# Mutations in a nanobody directed at an SLT domain protein

The starting design is a 113-residue nanobody modelled against a transglycosylase SLT domain-containing protein from Ectothiorhodospiraceae, possibly a single domain of it. All structures and binding effects here are computed, not observed.

Target: MRAALAAGLALTLATQAVAGVPEGYHRVAQAEGVPADVLYALAAAESGARLSTGAARPWPWTLNVGGRPERYRTYREALDALERHLAAGKRNIDIGLMQVNWRWHEARLQDPARALDPYRNLRIGAAILREQYERSGHWLEASGLYHAPSNTTNAARHRARVQHHLEALP

Starting design: QVQLVESGGGLVQPGRSLRLSCAASGYISPDDDFAWYRQAPGKQRELVASIDGDGDTVYADSVKGRFTISRDNGKNTVYLQMNSLKPEDTAVYYCNVIIEGYWGQGTQVTVSS

Backbone model:
Amino acid sequence: MRAALAAGLALTLATQAVAGVPEGYHRVAQAEGVPADVLYALAAAESGARLSTGAARPWPWTLNVGGRPERYRTYREALDALERHLAAGKRNIDIGLMQVNWRWHEARLQDPARALDPYRNLRIGAAILREQYERSGHWLEASGLYHAPSNTTNAARHRARVQHHLEALP
Amino acid sequence: QVQLVESGGGLVQPGRSLRLSCAASGYISPDDDFAWYRQAPGKQRELVASIDGDGDTVYADSVKGRFTISRDNGKNTVYLQMNSLKPEDTAVYYCNVIIEGYWGQGTQVTVSS
């Protein structure tokens, strides 16, 4: 009786215990020299969206325009919106998976489609995270500084959000 | 636990066409999109085209009007029709599932006279 229940539970747990950090994050993390789990936790803190399943995960079709969040269902919709905002002269826009700010990082982002490209956006965010680590010497502190490099209260709040996501990983 | 397998690459002359295929095995979330990326020697990987579940597309400027992404939802397969190929299109082409970040192994496309 107990052995049959243990076997059934083990099979169920084995099939469900597939992944914490997605492969794409591991590849970018390796290429950019950052911890994959911190990178994913930071992405979740920056662009996390609650899916229909109740789970939260980073969502690439995400903008923040002057402090006002905007979430889109599709790449096309997010791209059209970003182009519209830029044409209207707005520059304080956080873009994509890693919420990379256009005003500060335009040279890295290059154009709206590349800025939203989930792979490129993640690479750029990872590089910025690494640069903060080079200054602070601590990955969780770097993740707070990533968000708020000149505001210690906001940086601490963001660090705590990243830590929460990191601790939720299997 | 999604595997992506690209096929259809090869050596072709400039001005010719190729059609790439990417078959996905396993579950793809309805919130996820397919994309094609490419990486030329010594360059970083770049987006070529993406397609969502409704068929809406985004293209890199360098391929607009020449390349077409499409998907067959019944076969869990995405395609890239590449017309009017140029030497600058030479790269390894990778299939990608955007939200989860799954990548294929890549297929080589070489455009050379």
């Amino acid at each position: 009786m107990r052995a049959a229940l243990a076997a059934g539970l083990a099979l169920t747990l084995a099939t469900q215990a597939v992944a914490g950090v997605p492969e794409g994050y591991h590849r970018v993390a390796q290429a950019e020299g950052v911890p994959a789990d911190v990178l994913y936790a930071l992405a979740a803190a920056e662009s996390g969206a609650r899916l229909s399943t109740g789970a939260a995960r980073p969502w690439p079709w995400t903008l923040n325009v002057g402090g006002r969040p905007e979430r889109y269902r599709t790449y096309r919709e997010a791209l059209d919106a970003l182009e519209r905002h830029l044409a209207a002269g707005k520059r304080n826009i956080d873009i994509g998976l890693m919420q990379v700010n256009w005003r500060w990082h335009e040279a890295r982002l290059q154009d709206p489609a590349r800025a939203l490209d989930p792979y490129r956006n993640l690479r750029i965010g990872a590089a910025i995270l690494r640069e903060q680590y080079e200054r602070s010497g601590h990955w969780l502190e770097a993740s707070g500084l990533y968000h708020a490099p000149s505001n210690t209260t906001n940086a601490a709040r963001h660090r705590a959000r990243v830590q929460h996501h990191l601790e939720a990983l299997p | 636990q999604v595997q992506l397998v690209e096929s259809g690459g090869g050596l072709v002359q400039p001005g010719r066409s190729l059609r790439l295929s990417c078959a996905a095995s396993g579950y793809i979330s309805p919130d996820d999109d397919f994309a094609w990326y490419r990486q030329a020697p010594g360059k970083q990987r770049e987006l070529v085209a993406s397609i969502d579940g409704d068929g809406d597309t985004v293209y890199a400027d360098s391929v607009k009007g020449r390349f077409t992404i499409s998907r067959d939802n019944g076969k869990n397969t995405v395609y890239l029709q590449m017309n009017s190929l140029k030497p600058e299109d030479t790269a390894v082409y990778y299939c990608n599932v955007i939200i989860e970040g799954y990548w294929g192994q890549g297929t080589q496309v070489t455009v050379s006279s």

Numbering is sequential along each chain and follows no antibody scheme. The binder's framework covers target Y119 with Y37, R45 and W103, while Y37 hydrogen-bonds to target D117 and L47 touches D117 and Y75. CDR2 lies along the target helix bearing Y75, R76 and L79, and CDR3 reaches target R57, W59, W61 and P118. Each mutant is made from the running best and compared with it.

## 1. Mutant I98M

Binder I98, in CDR3, packs against target W61 and P118. I98M is predicted to disfavor binding strongly. The nanobody adopts a different pose, with M98 against target E23. A flexible methionine may be unable to hold this design in place as the branched isoleucine does.

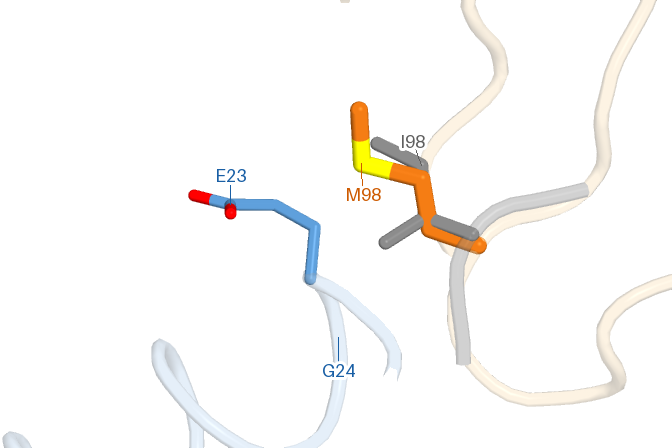
I98M near target E23 and G24, with the old binder laid onto the new pose; in close-ups the old side chain is gray, the new one orange and target residues blue. Only one of the repeated predictions is pictured each time, with dashes for its possible hydrogen bonds; only those that persist from model to model count as bonds in the text.

## 2. Mutant D52V

Binder D52, in CDR2, only grazes target T74. With D52V, the binder likely ranks far below the running best. Valine packs on T74, but the pose shifts, separating binder L47 from D117, S50 from Y75 and V58 from L79. The local hydrophobic gain apparently cannot repay those losses.

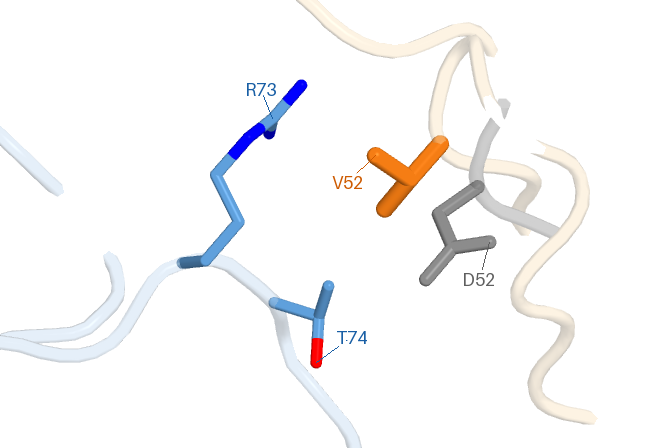
D52V beside target R73 and T74.

## 3. Mutant T57W

Binder T57, in CDR2, hydrogen-bonds through its backbone to target R76. What T57W produces, in the prediction, is much weaker binding. No reliable pose emerges. Although the bond belongs to the backbone, the side chain may help to position it.

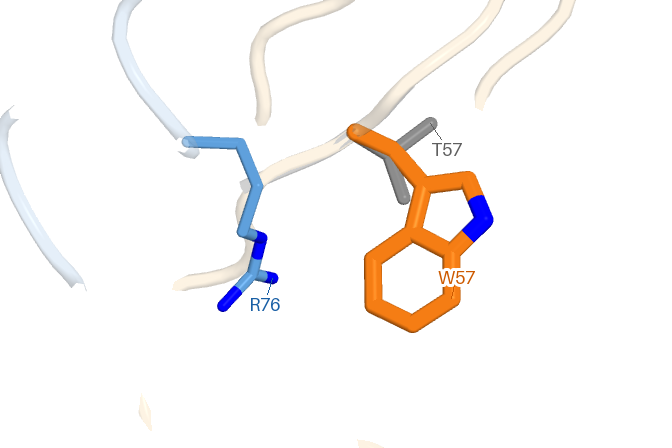
T57W near target R76, with the mutant laid onto the earlier pose.

## 4. Mutant E100F

Binder E100, in CDR3, forms a salt bridge with target R57. The short version for E100F: likely much worse binding. The model cannot place the binder with confidence, plausibly because phenylalanine offers no negative charge to the arginine.

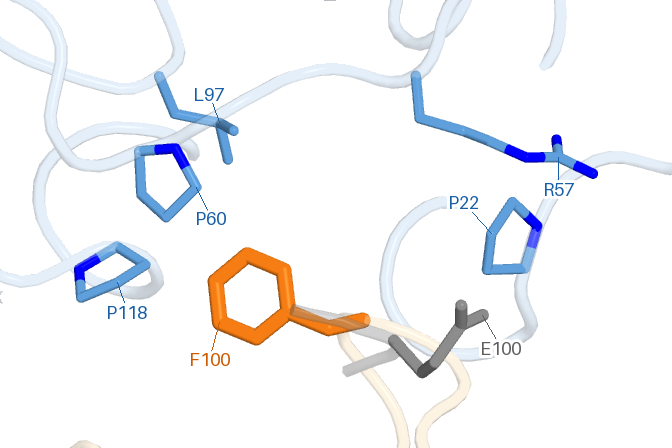
E100F among target P22, R57, P60, L97 and P118.

## 5. Mutant E100Y

E100Y replaces the same partner of target R57 with an aromatic ring bearing a hydroxyl. The mutation is computed to disfavor binding heavily. The pose is again uncertain, suggesting that a neutral hydrogen-bonding group cannot stand in for the carboxylate.

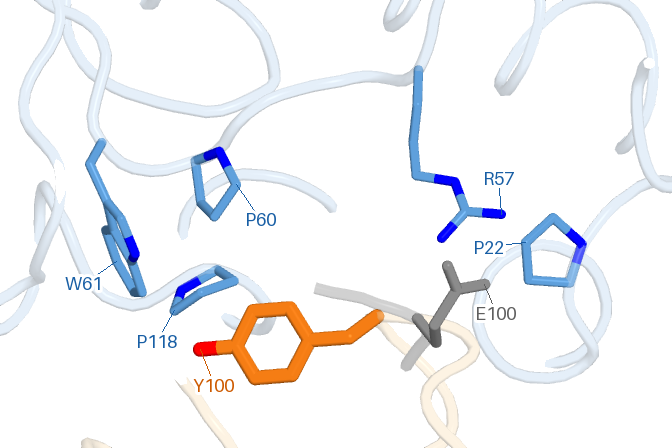
E100Y among target P22, R57, P60, W61 and P118.

## 6. Mutant G101D

Binder G101, in CDR3, makes only glancing contact with target E23 and G24. Carrying G101D, the binder is expected to rank far below the running best. No dependable pose is found. Aspartate may be repelled by E23, or be costly to bury beside target Y25.

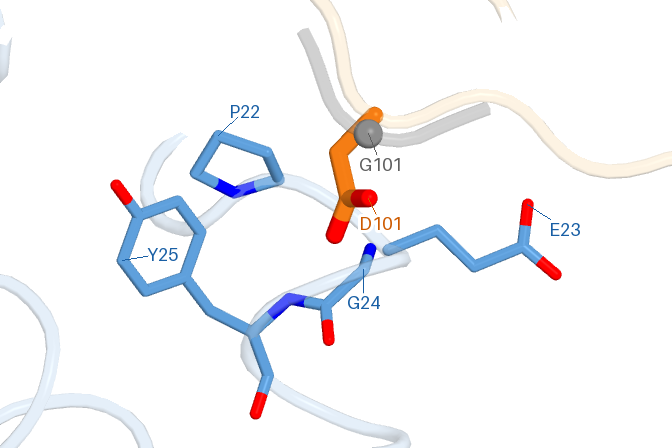
G101D near target P22, E23, G24 and Y25, with the mutant laid onto the earlier pose.

## 7. Mutant V58I, I99V

Binder V58, in CDR2, rests on target Y75, R76 and L79, and I99, in CDR3, rests on W59. Together, V58I and I99V produce much weaker predicted binding. The placement becomes unreliable. One side chain gains a carbon and the other loses one, and their effects cannot be separated.

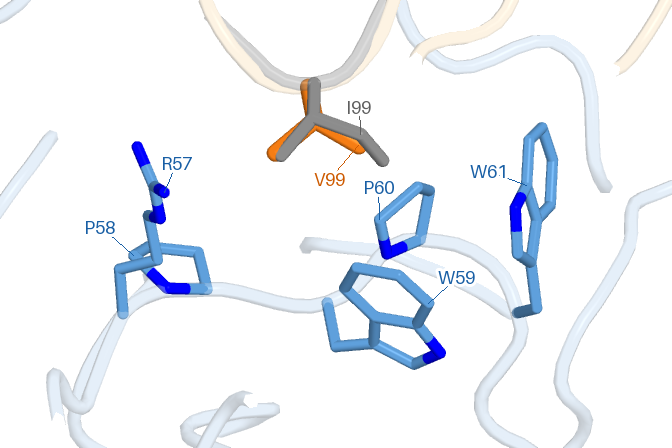
I99V beside target R57, P58, W59, P60 and W61.

## 8. Mutant V58Q

V58Q puts a polar amide where the binder's valine meets target Y75, R76 and L79. In short, binding is likely much worse. No convincing pose results. This largely nonpolar patch may need a compact hydrophobic partner, a reading compatible with the preceding double mutant.

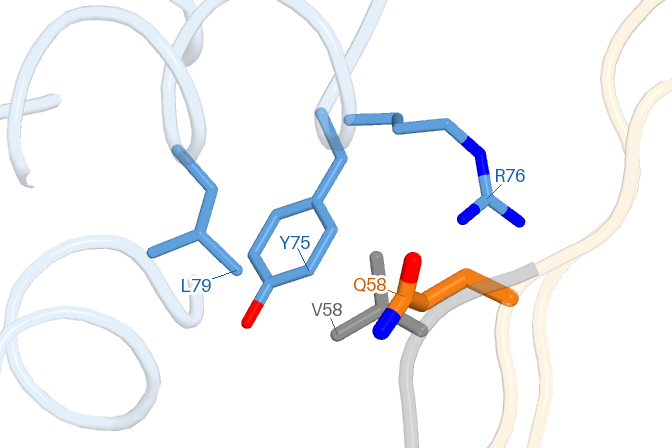
V58Q facing target Y75, R76 and L79.

## 9. Mutant D56W

Binder D56, in CDR2, lightly brushes target R76. D56W disfavors binding in the model. Tryptophan packs on R76, and binder D31 gains hydrogen bonds to target S52, but R45 leaves Y119, L47 leaves D117 and S50 leaves Y75. The bulky ring seems to be accommodated at the expense of the central interface.

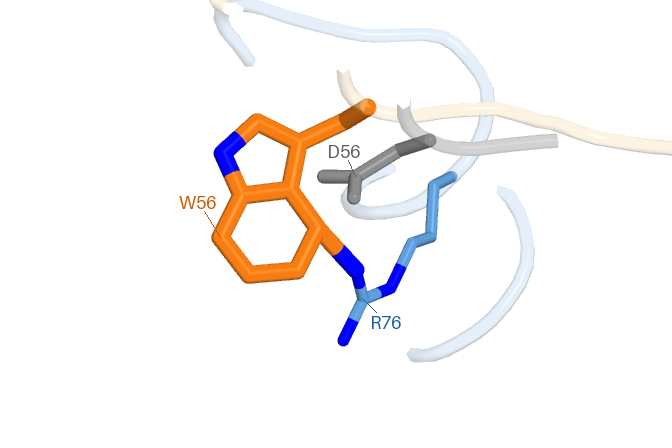
D56W beside target R76.

## 10. Mutant I99T

Binder I99 supplies a hydrophobic contact with target W59. With I99T, the binder probably falls far below the running best. Threonine scarcely reaches R57 and W59, and the pose shifts, breaking the contacts of binder L47 with D117, S50 with Y75 and V58 with L79. A full-sized nonpolar side chain appears to steady this loop.

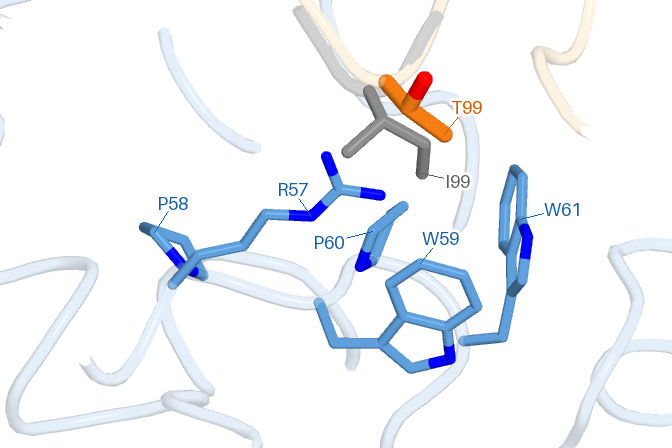
I99T beside target R57, P58, W59, P60 and W61.

## 11. Mutant I98P

Binder I98 spans target W61 and P118. The predicted result of I98P is weaker binding. Proline keeps P118 but loses W61, while binder D52 gains packing on T74 and L47 loses D117. The short ring probably cannot reach both target residues, and it also constrains the backbone.

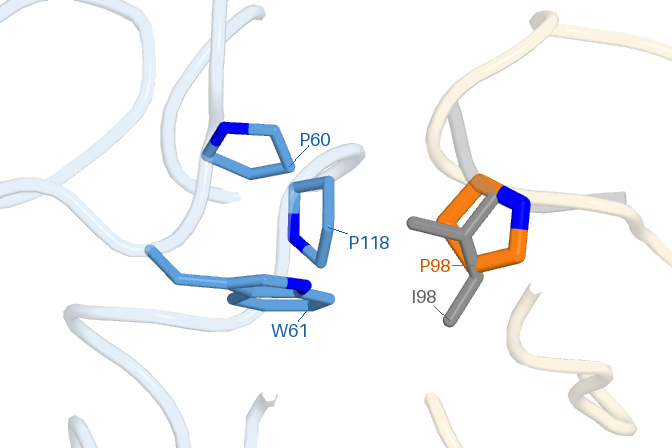
I98P near target P60, W61 and P118.

## 12. Mutant S50Q

Binder S50, in CDR2, sits against target Y75. The short version for S50Q: likely far worse binding. The binder has no well-defined pose, perhaps because the space beside the tyrosine is too tight for glutamine.

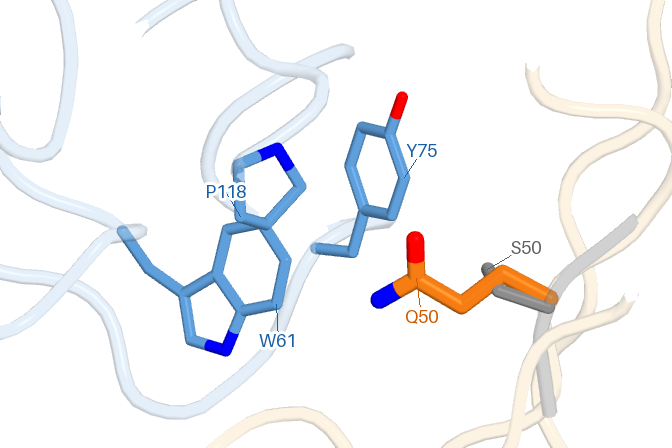
S50Q near target W61, Y75 and P118, with the mutant laid onto the earlier pose.

## 13. Mutant G101R

G101R adds a long, positive side chain where the binder's glycine skims target E23 and G24. The mutation is predicted to work strongly against binding. No trustworthy pose is obtained. Since both charges fare alike here, the difficulty may lie in burying charge of either sign.

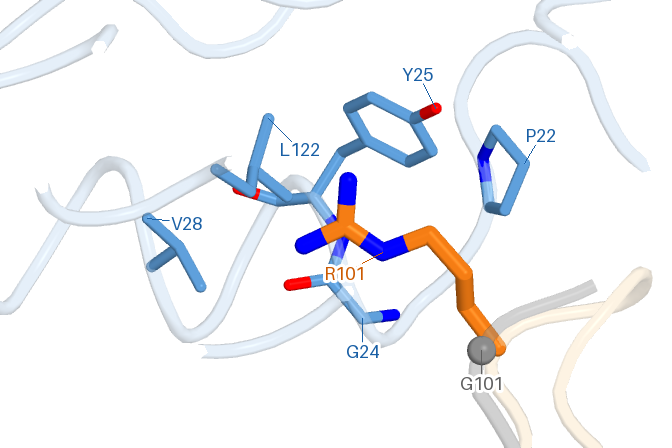
G101R near target P22, G24, Y25, V28 and L122, with the mutant laid onto the earlier pose.

## 14. Mutant T57E

T57E introduces an acid at the binder residue whose backbone bonds to target R76. This mutant likely ranks far below the running best. Despite its complementary charge, E57 hardly touches R76, and in the shifted pose binder S50 loses Y75 and V58 loses L79. Both mutations at this position suggest that threonine helps to hold the backbone in register.

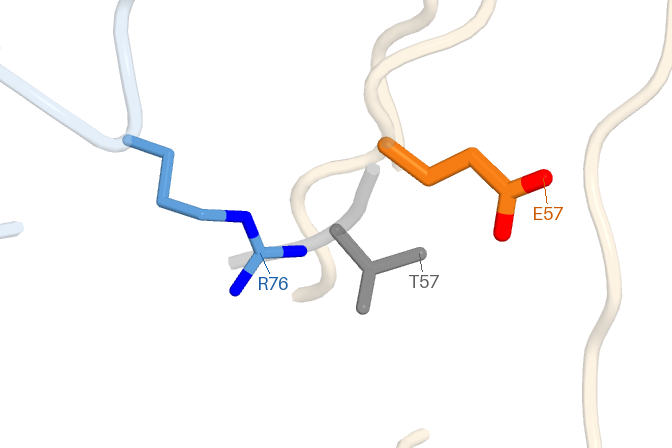
T57E beside target R76.

## 15. Mutant G101L

G101L places a branched hydrocarbon at the binder's glycine, on the fringe of target E23 and G24. What it produces is tighter predicted binding, and the mutant becomes the running best. Leucine packs on G24, Y25, P118 and Y119, although binder L47 loses D117. It seems to fill a nonpolar hollow between helices that glycine leaves empty and charged residues suit poorly.

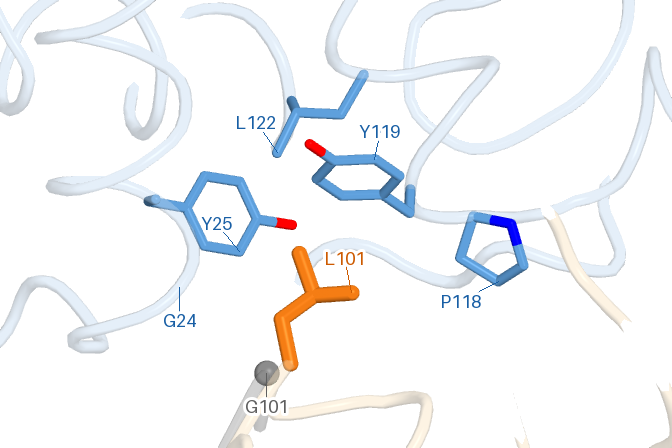
G101L among target G24, Y25, P118, Y119 and L122.

## 16. Mutant Y27H, D56S

In the G101L design, binder Y27 of CDR1 has no steady target contact, and D56 now packs on target R76. For Y27H with D56S, the short version is likely better binding, and both are carried forward. H27 makes no steady contact either, and S56 only grazes R76. Elsewhere, binder D33 hydrogen-bonds to W61, L47 regains D117, and L101 forms a backbone hydrogen bond with G24. The benefit may be indirect, and neither mutation can be credited alone.

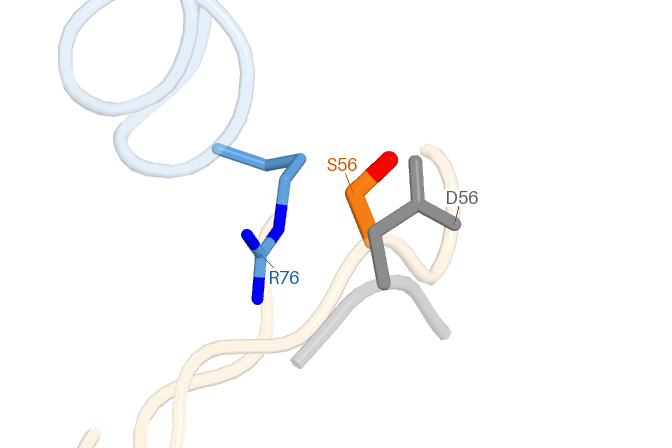
D56S beside target R76.

## 17. Mutant I98M

I98M is now made alongside G101L, Y27H and D56S, where binder I98 still packs on target W61 and P118. Here it is computed to favor binding and is kept. Methionine retains both contacts and reaches Y75. Binder D33 gains packing on W61 and T74 and a hydrogen bond to the Y75 backbone, while the bonds from Q44 to R123 and L101 to G24 disappear. The contrast with the first mutant suggests that methionine's reach helps only once other residues, perhaps L101, secure the pose.

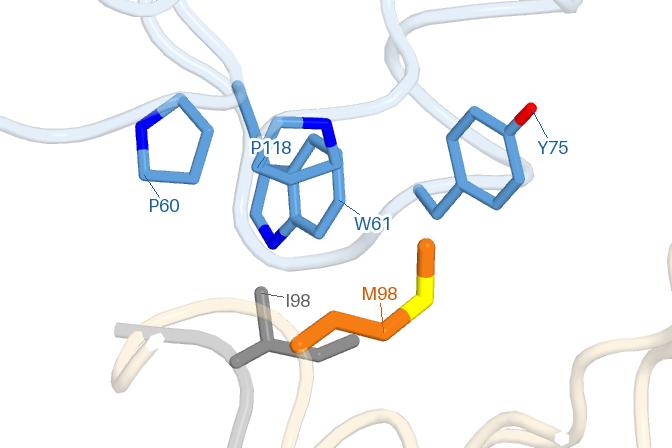
I98M among target P60, W61, Y75 and P118.

## The final design and what the target wants

The overall best carries Y27H, D56S, I98M and G101L. It is predicted to bind far better than the start, with a confidently modelled interface.

Final design: QVQLVESGGGLVQPGRSLRLSCAASGHISPDDDFAWYRQAPGKQRELVASIDGDGSTVYADSVKGRFTISRDNGKNTVYLQMNSLKPEDTAVYYCNVMIELYWGQGTQVTVSS

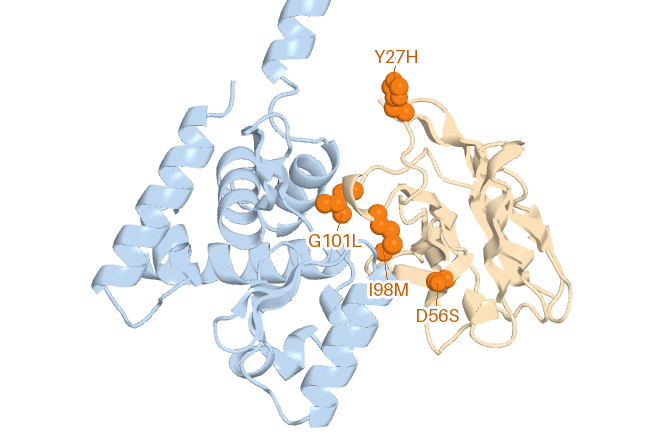
The final complex, with the target pale blue, the binder pale orange and side chains differing from the start as orange spheres.

The predictions favor a hydrophobic CDR3 core: leucine at binder position 101 against target Y25, P118 and Y119, isoleucine at 99 against W59 and its neighbors, and a side chain at 98 long enough to bridge W61 and P118. Methionine is preferred there only in the background of the other three mutations. Framework Y37, R45, L47 and W103 complete the cover over target D117 and Y119.

Along the target's Y75 helix, the predictions favor compact binder residues: serine at 50, threonine at 57 and valine at 58. Acids suit the surrounding arginines, with binder E100 paired to target R57 and, in the final model, D31 and D54 paired to R73, although these two aspartates are untested by mutation.

The changes to avoid, on this computed evidence, are charge at binder position 101, aromatics at 100, polar residues at 58 or 99, proline at 98, valine at 52, and added bulk at 50, 56 or 57. A new local contact seems worth little if it draws CDR2 away from target Y75 and L79.